Engineer: The target is a PRC-barrel domain-containing protein from Rhodobacterales, and the site spans strands, neighbouring loops and a few helical residues. The binder is an antibody Fv.

Target sequence: MTTGNHNLIAANDVSGTAVYGADNSKVGSIDRVMIDKRSGKVAYAVMTFGGVLGIGGSERPVPWNTLTYDTDLGGYKTSITEDQLKTAPQSQSGWENDRDWETRTHQTYGTQPYWI

Starting design: VH: QVQLVQSGAEVKKPGSSVKVSCKASGYTFTRYSYNWVRQAPGQGLEWMGRIYAKPGKTDYNGKFKGRVTITADKSTSTAYMELSSLRSEDTAVYYCARAEPSSDTIEYWGQGTLVTVSS VL: DIVMTQTPLSLPVTPGEPASISCRSSKSVVNSLGTNKLYWYLQKPGQSPQLLIYQASNRFSGVPDRFSGSGSGTDFTLKISRVEAEDVGVYYCAQGLQITITFGGGTKVEIK

Structure prediction before any mutation:
Amino acid sequence: MTTGNHNLIAANDVSGTAVYGADNSKVGSIDRVMIDKRSGKVAYAVMTFGGVLGIGGSERPVPWNTLTYDTDLGGYKTSITEDQLKTAPQSQSGWENDRDWETRTHQTYGTQPYWI
Amino acid sequence: QVQLVQSGAEVKKPGSSVKVSCKASGYTFTRYSYNWVRQAPGQGLEWMGRIYAKPGKTDYNGKFKGRVTITADKSTSTAYMELSSLRSEDTAVYYCARAEPSSDTIEYWGQGTLVTVSS
Amino acid sequence: DIVMTQTPLSLPVTPGEPASISCRSSKSVVNSLGTNKLYWYLQKPGQSPQLLIYQASNRFSGVPDRFSGSGSGTDFTLKISRVEAEDVGVYYCAQGLQITITFGGGTKVEIK
């Protein structure tokens, strides 16, 4: 967002927003958000951790509530740790329809599922 | 092919400003960031700042705060760097460089623009 | 700002022999997810810099496998297993952890 007093962002504008870790260093960016069709809640951010073509880039769905907007950074701050990212279940094709995967993912990140 | 073509060499007087352009081609301009790095004769590399083309966010090296302005024109796929209040020590080759915006990895560099500041 | 120190400043080599360049940072360049924000560039005579290695150990597209990067935290090494005549130039390391990117002073590799 370009100027300070706005509390809303268009869903398409979330794409490309920076994500920062606990030390305020950049860890990646958001590719897209996943919205629960029934409730309208944002359930996940699909993050990229950077790099160009090849081994540097990977996409990972993370629960939206691991992200908190930080106006000073101009992006989202994540509570995710390296260990959580390493132990989180891998997202396979169709992960967004796999409640078992979703439950394990929320357990790993210590977040309350959006469907409760 | 990824190409970054910069404007031509300039000779400037102290106290004036210079604006260097960097025309991108061969890819979607707005998917990247554009960094400016300078190199004084016989010296190393010095990062000046960048712009993220989609959101328009800029970051500057504090050494240049107040003198450097970086902009992007999406309609022409062109990034610009303007350096004001020129001094003789600003004589350098100025490079634009495309970076992947998630990692900020600088990947491809323009050919460079020589700016000479002399009285 | 994180200071990047390269050694040696000059590295004369015989073609076919290995070369090794050291880069040390004044602070760790690892982000909170364990990524080393350390980069190697080559500037051949009369040319713009080109990316060789990103995130300490990954070769950029088109970079020959004789180039390898290693290290973590504050101490990093670029190795060329067999130097070729086309490898001459100035090698720079850089950190990208902080907003302000900083470069090492450079290592000039030349044929002796």
């Amino acid at each position: 967002m370009t100027t300070g007093n706005h509390n809303l962002i268009a869903a398409n504008d979330v794409s490309g927003t920076a994500v920062y870790g606990a030390d305020n260093s950049k860890v990646g960016s958001i590719d897209r958000v996943m919205i629960d069709k029934r409730s309208g809640k944002v359930a996940y951010a699909v993050m990229t951790f950077g790099g160009v073509l090849g081994i540097g880039g990977s996409e990972r769905p993370v629960p939206w509530n691991t992200l908190t907007y930080d106006t000073d950074l101009g992006g989202y701050k994540t509570s995710i740790t390296e260990d959580q990212l390493k132990t989180a279940p891998q997202s396979q094709s169709g992960w967004e329809n796999d409640r078992d995967w979703e439950t394990r993912t929320h357990q790993t990140y210590g977040t309350q599922p959006y469907w409760i | 092919q990824v190409q970054l073509v910069q404007s031509g060499a300039e000779v400037k007087k102290p106290g004036s400003s210079v604006k260097v352009s960097c025309k991108a081609s061969g890819y979607t301009f707005t998917r990247y960031s554009y960094n400016w790095v300078r190199q004084a004769p016989g010296q190393g590399l010095e990062w000046m700042g960048r712009i993220y083309a989609k959101p328009g966010k800029t970051d500057y090296n504090g050494k240049f705060k107040g003198r450097v302005t970086i902009t992007a024109d999406k309609s022409t796929s062109t990034a610009y760097m303007e350096l004001s209040s020129l001094r003789s020590e600003d004589t350098a080759v100025y490079y634009c460089a495309r970076a992947e915006p998630s990692s900020d990895t600088i990947e491809y560099w323009g050919q460079g623009t020589l700016v000479t500041v002399s009285s | 700002d994180i200071v990047m120190t390269q050694t040696p400043l000059s590295l004369p080599v015989t073609p076919g022999e290995p070369a090794s360049i050291s880069c040390r940072s004044s602070k760790s360049v690892v982000n909170s997810l364990g990524t080393n924000k350390l980069y190697w560039y080559l500037q051949k005579p009369g040319q713009s810099p080109q990316l060789l290695i990103y995130q300490a150990s990954n070769r950029f597209s088109g970079v020959p496998d004789r180039f390898s990067g290693s290290g973590s935290g504050t101490d990093f090494t670029l190795k060329i297993s067999r130097v070729e005549a086309e490898d001459v130039g100035v090698y720079y390391c850089a950190q990208g952890l902080q907003i302000t990117i900083t470069f090492g002073g450079g290592t000039k590799v030349e044929i002796k």

Analyst: Every structure and binding outcome here is a computer prediction, with nothing measured. Residues are numbered sequentially along each chain, not by an antibody scheme.

Engineer: What does light-chain Leu97Lys, in CDR-L3, do?

Analyst: It is expected to enhance affinity and becomes the current lead. Leucine rests against target Ser25. Lysine keeps that contact and adds a salt bridge to target Asp23, so a positive charge seems to suit this polar, acidic loop.

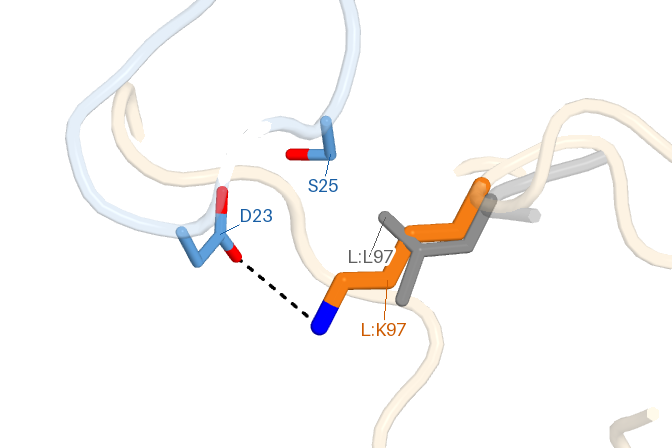
Light-chain Leu97Lys beside target Asp23 and Ser25, with the old side chain gray, the new one orange and target residues blue. Dashes in these pictures mark polar contacts in a single prediction; the text counts only contacts that most of the models share.

Engineer: And heavy-chain Glu100Pro, in CDR-H3?

Analyst: Predicted affinity falls, so glutamate stays. It has no steady target contact here, and proline only grazes target Gly51 and Val52. Nearby, heavy-chain Ser102 trades its hydrogen bond to target Thr48 for one to the Gly50 backbone, suggesting that the rigid proline reshapes the loop.

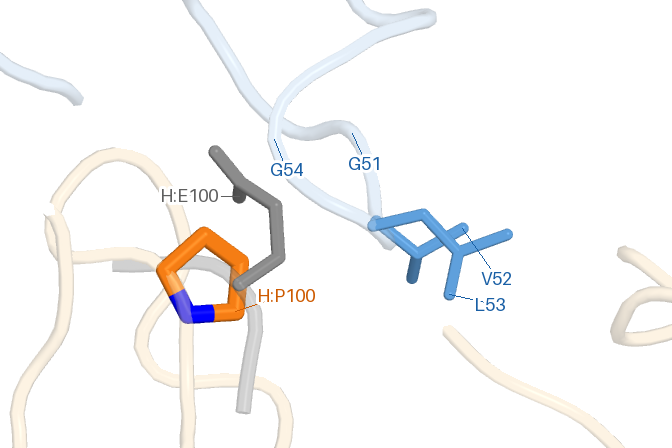
Heavy-chain Glu100Pro with target Gly51, Val52, Leu53 and Gly54.

Engineer: How does heavy-chain Asp104Tyr fare in the same loop?

Analyst: It is expected to reduce affinity sharply and is dropped. Aspartate lies against target Lys26 and forms a salt bridge with it. Losing that charge pairing is a likely cause, though the tyrosine cannot be placed reliably.

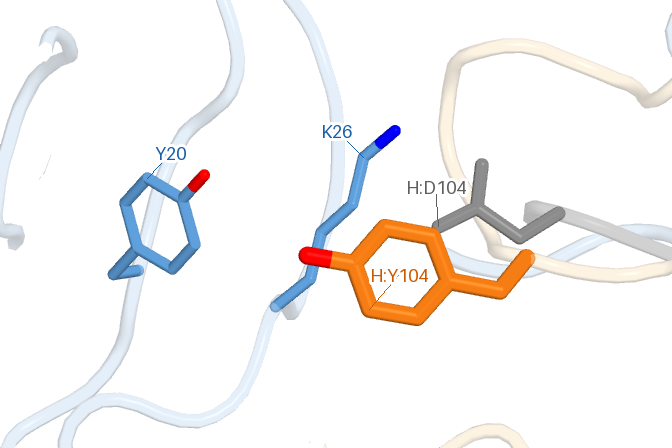
Heavy-chain Asp104Tyr with target Tyr20 and Lys26.

Engineer: What about its neighbour, heavy-chain Ser103His?

Analyst: A large loss of affinity is predicted, so serine remains. Serine sits against target Gly50, while histidine contacts target Gly51 and Val52 and hydrogen-bonds to the Gly51 backbone. However, heavy-chain Ser102 loses its bond to target Thr48. The bulky ring may gain its contacts at the expense of the loop's fit.

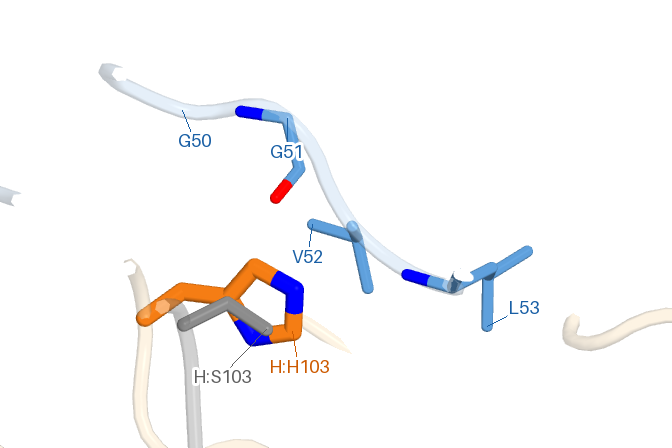
Heavy-chain Ser103His near target Gly50, Gly51 and Val52.

Engineer: What comes of light-chain Ser61Leu, in CDR-L2?

Analyst: Expected affinity is about the same, and the current lead stands. Neither residue holds a contact with the target. Heavy-chain Lys54 gains a hydrogen bond to target Ser15, without evident benefit.

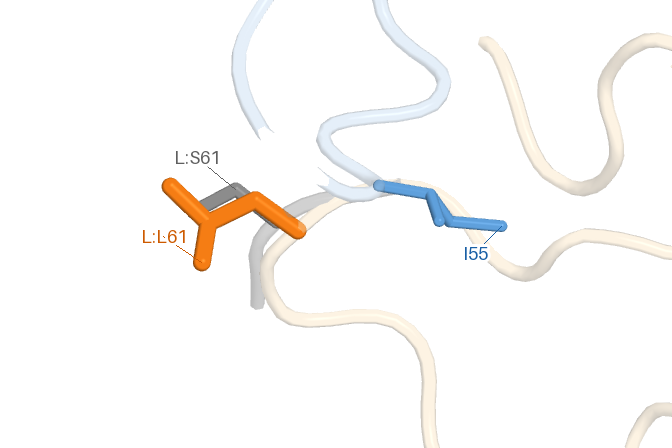
Light-chain Ser61Leu with target Ile55.

Engineer: And light-chain Leu33Phe, in CDR-L1?

Analyst: This change is expected to enhance affinity and is carried forward. Leucine touches target Val27, Phe49, Ile80 and Thr81. Phenylalanine gives up Thr81 but reaches Thr78 and Leu85, probably filling this largely hydrophobic patch more fully. Next door, light-chain Ser32 gains hydrogen bonds to target Asp23 and Ser25, which may also help.

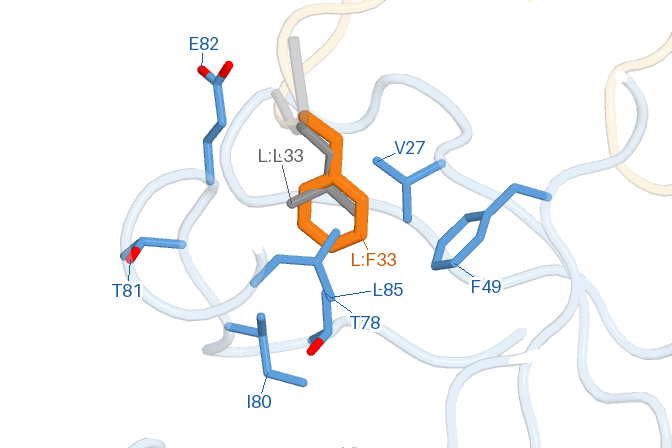
Light-chain Leu33Phe among target Val27, Phe49, Thr78, Ile80 and Leu85.

Engineer: One position along, what does light-chain Gly34Ala do?

Analyst: It is expected to reduce affinity, so glycine is kept. Both residues merely brush target Glu82, but light-chain Phe33 loses contact with target Thr78. The added methyl group may disturb the loop that positions the ring.

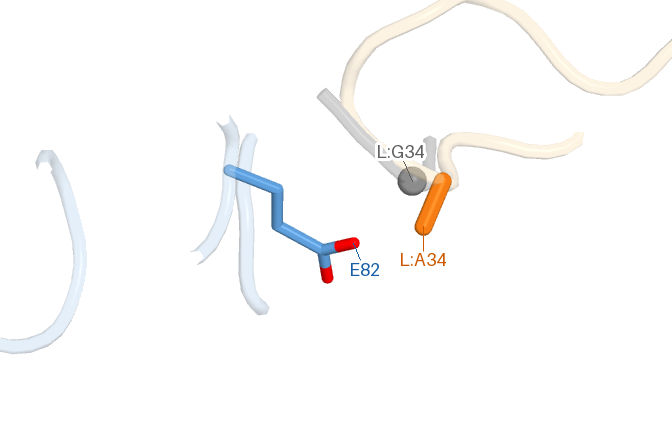
Light-chain Gly34Ala beside target Glu82.

Engineer: How about light-chain Tyr54Leu, in the framework?

Analyst: Predicted affinity hardly moves, and the change is left out. Tyrosine only skims target Val52 and leucine makes no lasting contact, so there seems little to lose.

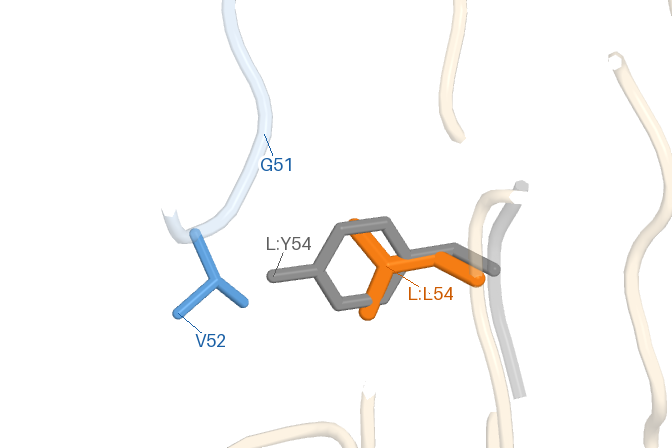
Light-chain Tyr54Leu with target Gly51 and Val52.

Engineer: Back in CDR-L1, what happens with light-chain Gly34Asn?

Analyst: Affinity is expected to drop, and glycine stays again. Contact with target Glu82 remains marginal. Light-chain Phe33 swaps target Thr78 for Thr81, light-chain Gln55 gains a hydrogen bond to the target Gly50 backbone, and heavy-chain Ser102 loses one to target Ser29. With alanine also disfavored, the loop may need glycine's small size or backbone freedom.

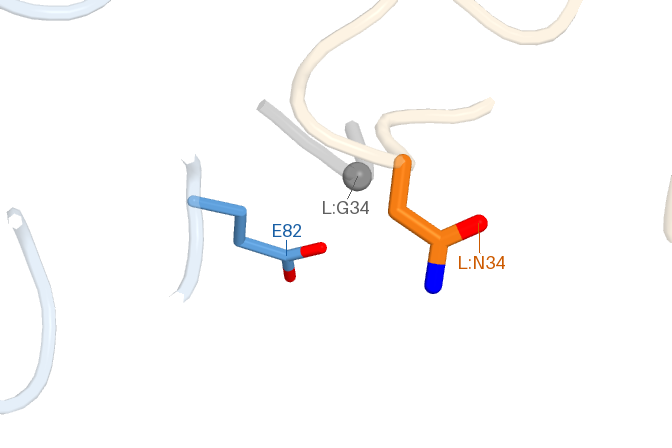
Light-chain Gly34Asn beside target Glu82.

Engineer: And light-chain Thr35Lys, in that same loop?

Analyst: No real change in affinity is predicted, so threonine remains. Its contact with target Leu53 disappears with lysine. Meanwhile, heavy-chain Tyr32 and Glu107 gain hydrogen bonds to the target backbone at Gly54 and Leu53, respectively, perhaps offsetting the loss.

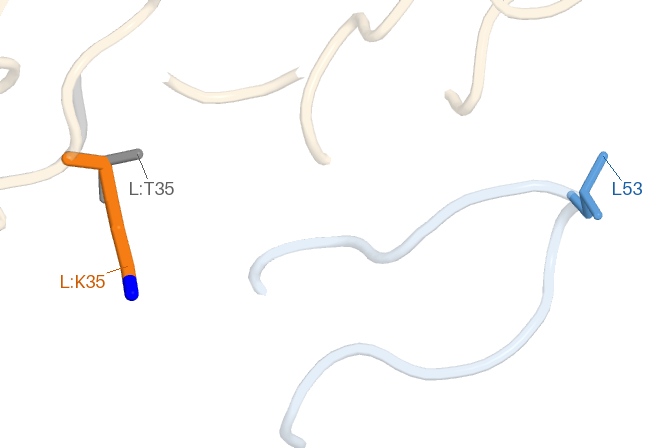
Light-chain Thr35Lys with target Leu53.

Engineer: What does the trial of heavy-chain Ser102Asp, in CDR-H3, show?

Analyst: Expected affinity stays level, and the change is not adopted. In the current lead, serine hydrogen-bonds to target Ser29. Aspartate instead bonds to target Thr48 and the Gly50 backbone, and lies against Thr48 and Phe49. Heavy-chain Lys57 and light-chain Ile99 also pick up target Tyr20. One polar arrangement apparently substitutes for another.

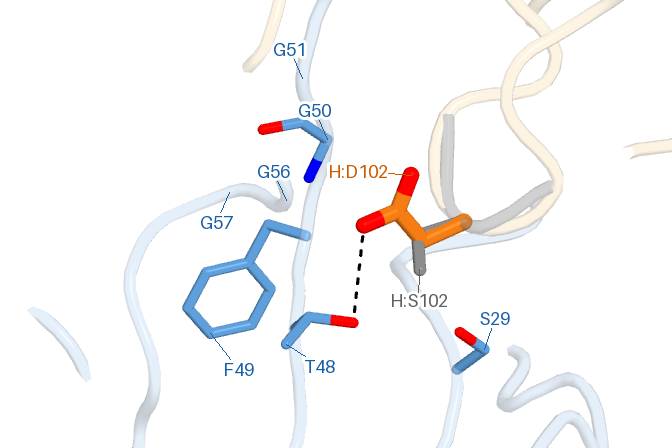
Heavy-chain Ser102Asp among target Ser29, Thr48, Phe49 and Gly50.

Engineer: What about light-chain Ser32Gln, in CDR-L1?

Analyst: It is expected to leave affinity much as it is, so the current lead holds. Both residues touch target Gly21 and bond to the Ala22 backbone. Glutamine exchanges serine's hydrogen bonds with target Asp23 and Ser25 for bonds to the Thr78 and Ile80 backbone, seemingly an even trade.

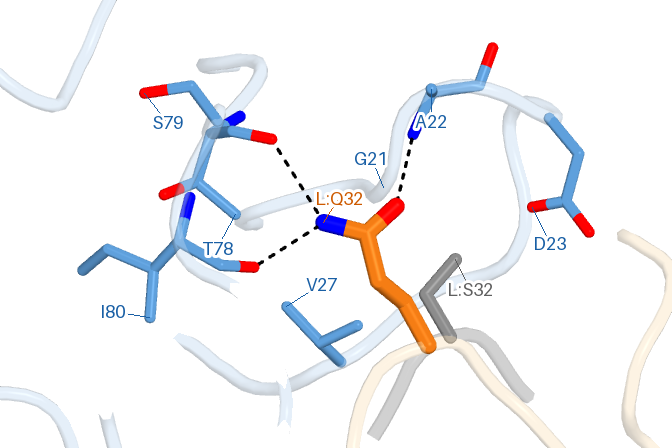
Light-chain Ser32Gln near target Gly21, Ala22, Thr78 and Ile80.

Engineer: And light-chain Ser32Tyr?

Analyst: Enhanced affinity is predicted, making this the current lead. Tyrosine gives up serine's side-chain hydrogen bonds, keeps its backbone bond to target Ser25, and spreads across target Gly21, Ala22, Asp23 and Val27. Light-chain Phe33 trades target Thr78 for Glu82, and light-chain Lys97 loses its salt bridge to target Asp23. The ring's broad packing plausibly outweighs those losses.

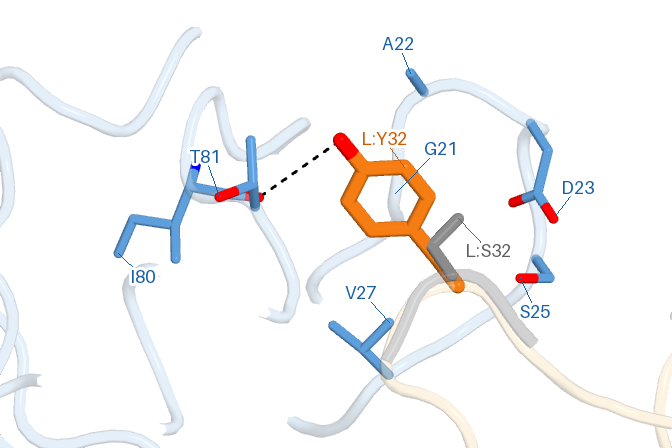
Light-chain Ser32Tyr with target Gly21, Ala22, Asp23, Ser25 and Val27.

Engineer: From there, what does light-chain Tyr32Leu do?

Analyst: It is expected to reduce affinity greatly and is discarded. Leucine keeps target Val27 but leaves the Gly21 loop for Thr81, Glu82 and Leu85, and the antibody shifts on the target. Light-chain Asn31 loses its bond to the target Lys26 backbone, and CDR-H3 loses packing against target Thr48 and Gly50. New contacts from heavy-chain Tyr32 apparently cannot compensate.

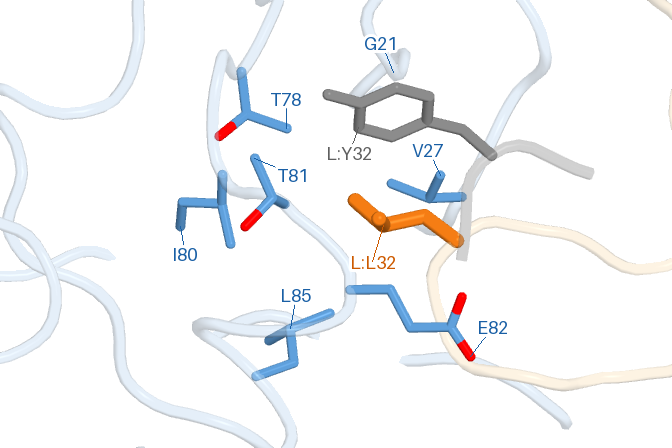
Light-chain Tyr32Leu among target Val27, Thr81, Glu82 and Leu85.

Engineer: How does light-chain Tyr32Arg compare with the current lead?

Analyst: Predicted affinity falls steeply, so tyrosine stays. Arginine retains target Gly21 and the backbone bond to Ser25, but no longer covers Ala22, Asp23 or Val27. Heavy-chain Ser102 also loses its bonds to target Ser29 and Thr48. The light-chain Lys97 salt bridge returns and heavy-chain Lys57 gains hydrogen bonds, yet these seem a poor substitute for the ring's fit.

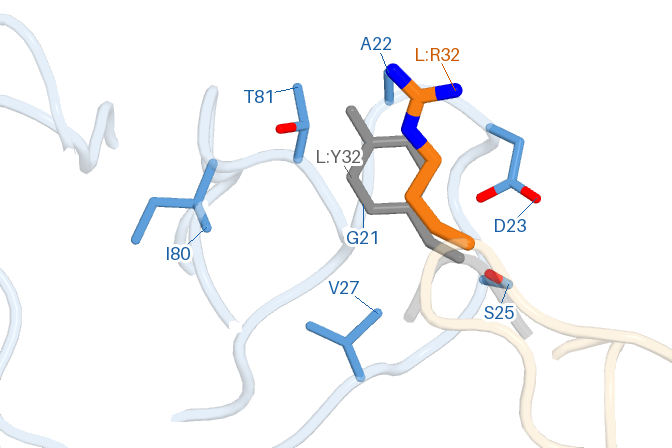
Light-chain Tyr32Arg with target Gly21, Ala22, Asp23, Ser25 and Val27.

Engineer: What follows from heavy-chain Ser102Gly, in CDR-H3?

Analyst: Reduced affinity is expected, and serine is retained. Serine now hydrogen-bonds to target Ser29 and Thr48 and nestles against Thr48 and Phe49, whereas glycine makes only glancing contacts. Since aspartate is tolerated, a short polar side chain appears useful here.

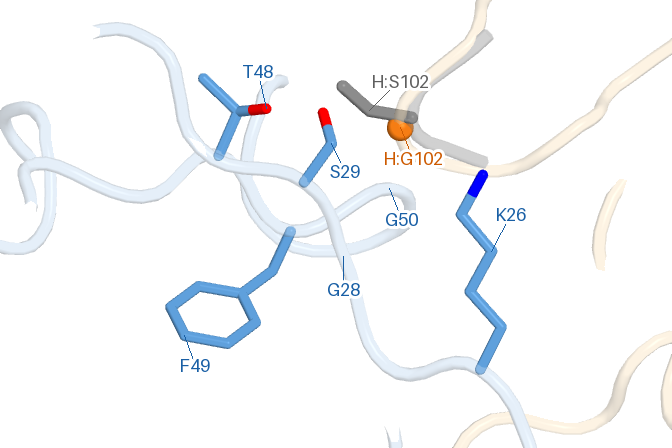
Heavy-chain Ser102Gly near target Ser29, Thr48 and Phe49.

Engineer: And light-chain Gln55His, in CDR-L2?

Analyst: Computed affinity is essentially unchanged, so glutamine stays. It grazes target Val52, while histidine grazes Gly50 and Val52. Both probably sit too far out to matter much.

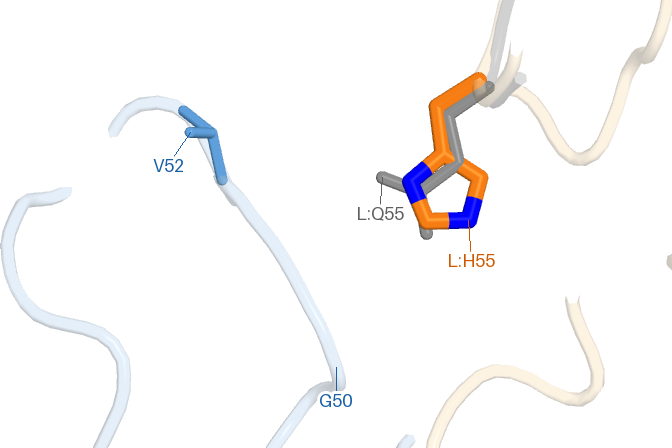
Light-chain Gln55His with target Gly50 and Val52.

Engineer: Which design comes out best overall?

Analyst: Light-chain Leu97Lys + Leu33Phe + Ser32Tyr, with the heavy chain unchanged. It is expected to enhance affinity greatly over the start, and its interface is predicted with confidence.

Final design: VH: QVQLVQSGAEVKKPGSSVKVSCKASGYTFTRYSYNWVRQAPGQGLEWMGRIYAKPGKTDYNGKFKGRVTITADKSTSTAYMELSSLRSEDTAVYYCARAEPSSDTIEYWGQGTLVTVSS VL: DIVMTQTPLSLPVTPGEPASISCRSSKSVVNYFGTNKLYWYLQKPGQSPQLLIYQASNRFSGVPDRFSGSGSGTDFTLKISRVEAEDVGVYYCAQGKQITITFGGGTKVEIK

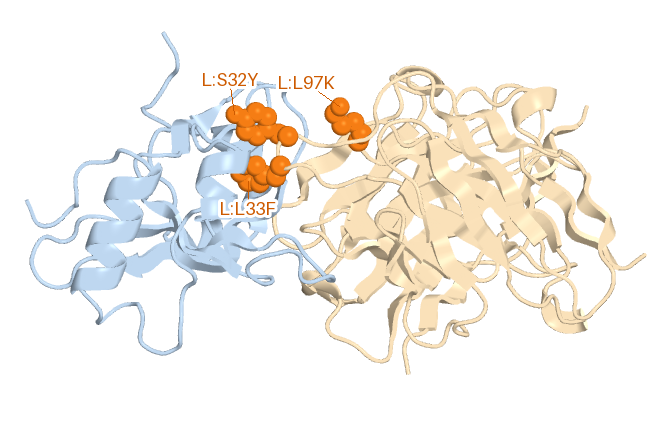
The whole final complex, with the target pale blue, the binder pale orange and side chains that differ from the start as orange spheres.

Engineer: So what does this target want from a binder?

Analyst: The predictions favor neighbouring aromatic rings in CDR-L1: light-chain Tyr32 across target Gly21 to Asp23, and light-chain Phe33 against target Val27, Phe49, Ile80 and Leu85, followed by glycine at light-chain position 34. Lysine is preferred to leucine at light-chain position 97, although its salt bridge is absent from the final design.

In CDR-H3, they favor short polar side chains: heavy-chain Asp104 paired with target Lys26, serine or aspartate at heavy-chain position 102 by target Thr48, and heavy-chain Ser103 against target Gly50. Target Lys26 looks central, since it also hydrogen-bonds with heavy-chain Tyr52 and Pro101 and light-chain Asn31.

Changes at the fringe do little for predicted affinity, and extra hydrogen bonds alone promise no gain. The predictions argue against leucine or arginine at light-chain position 32, enlarging light-chain Gly34, proline at heavy-chain position 100, removing the heavy-chain Ser102 side chain, and bulky rings at heavy-chain positions 103 and 104.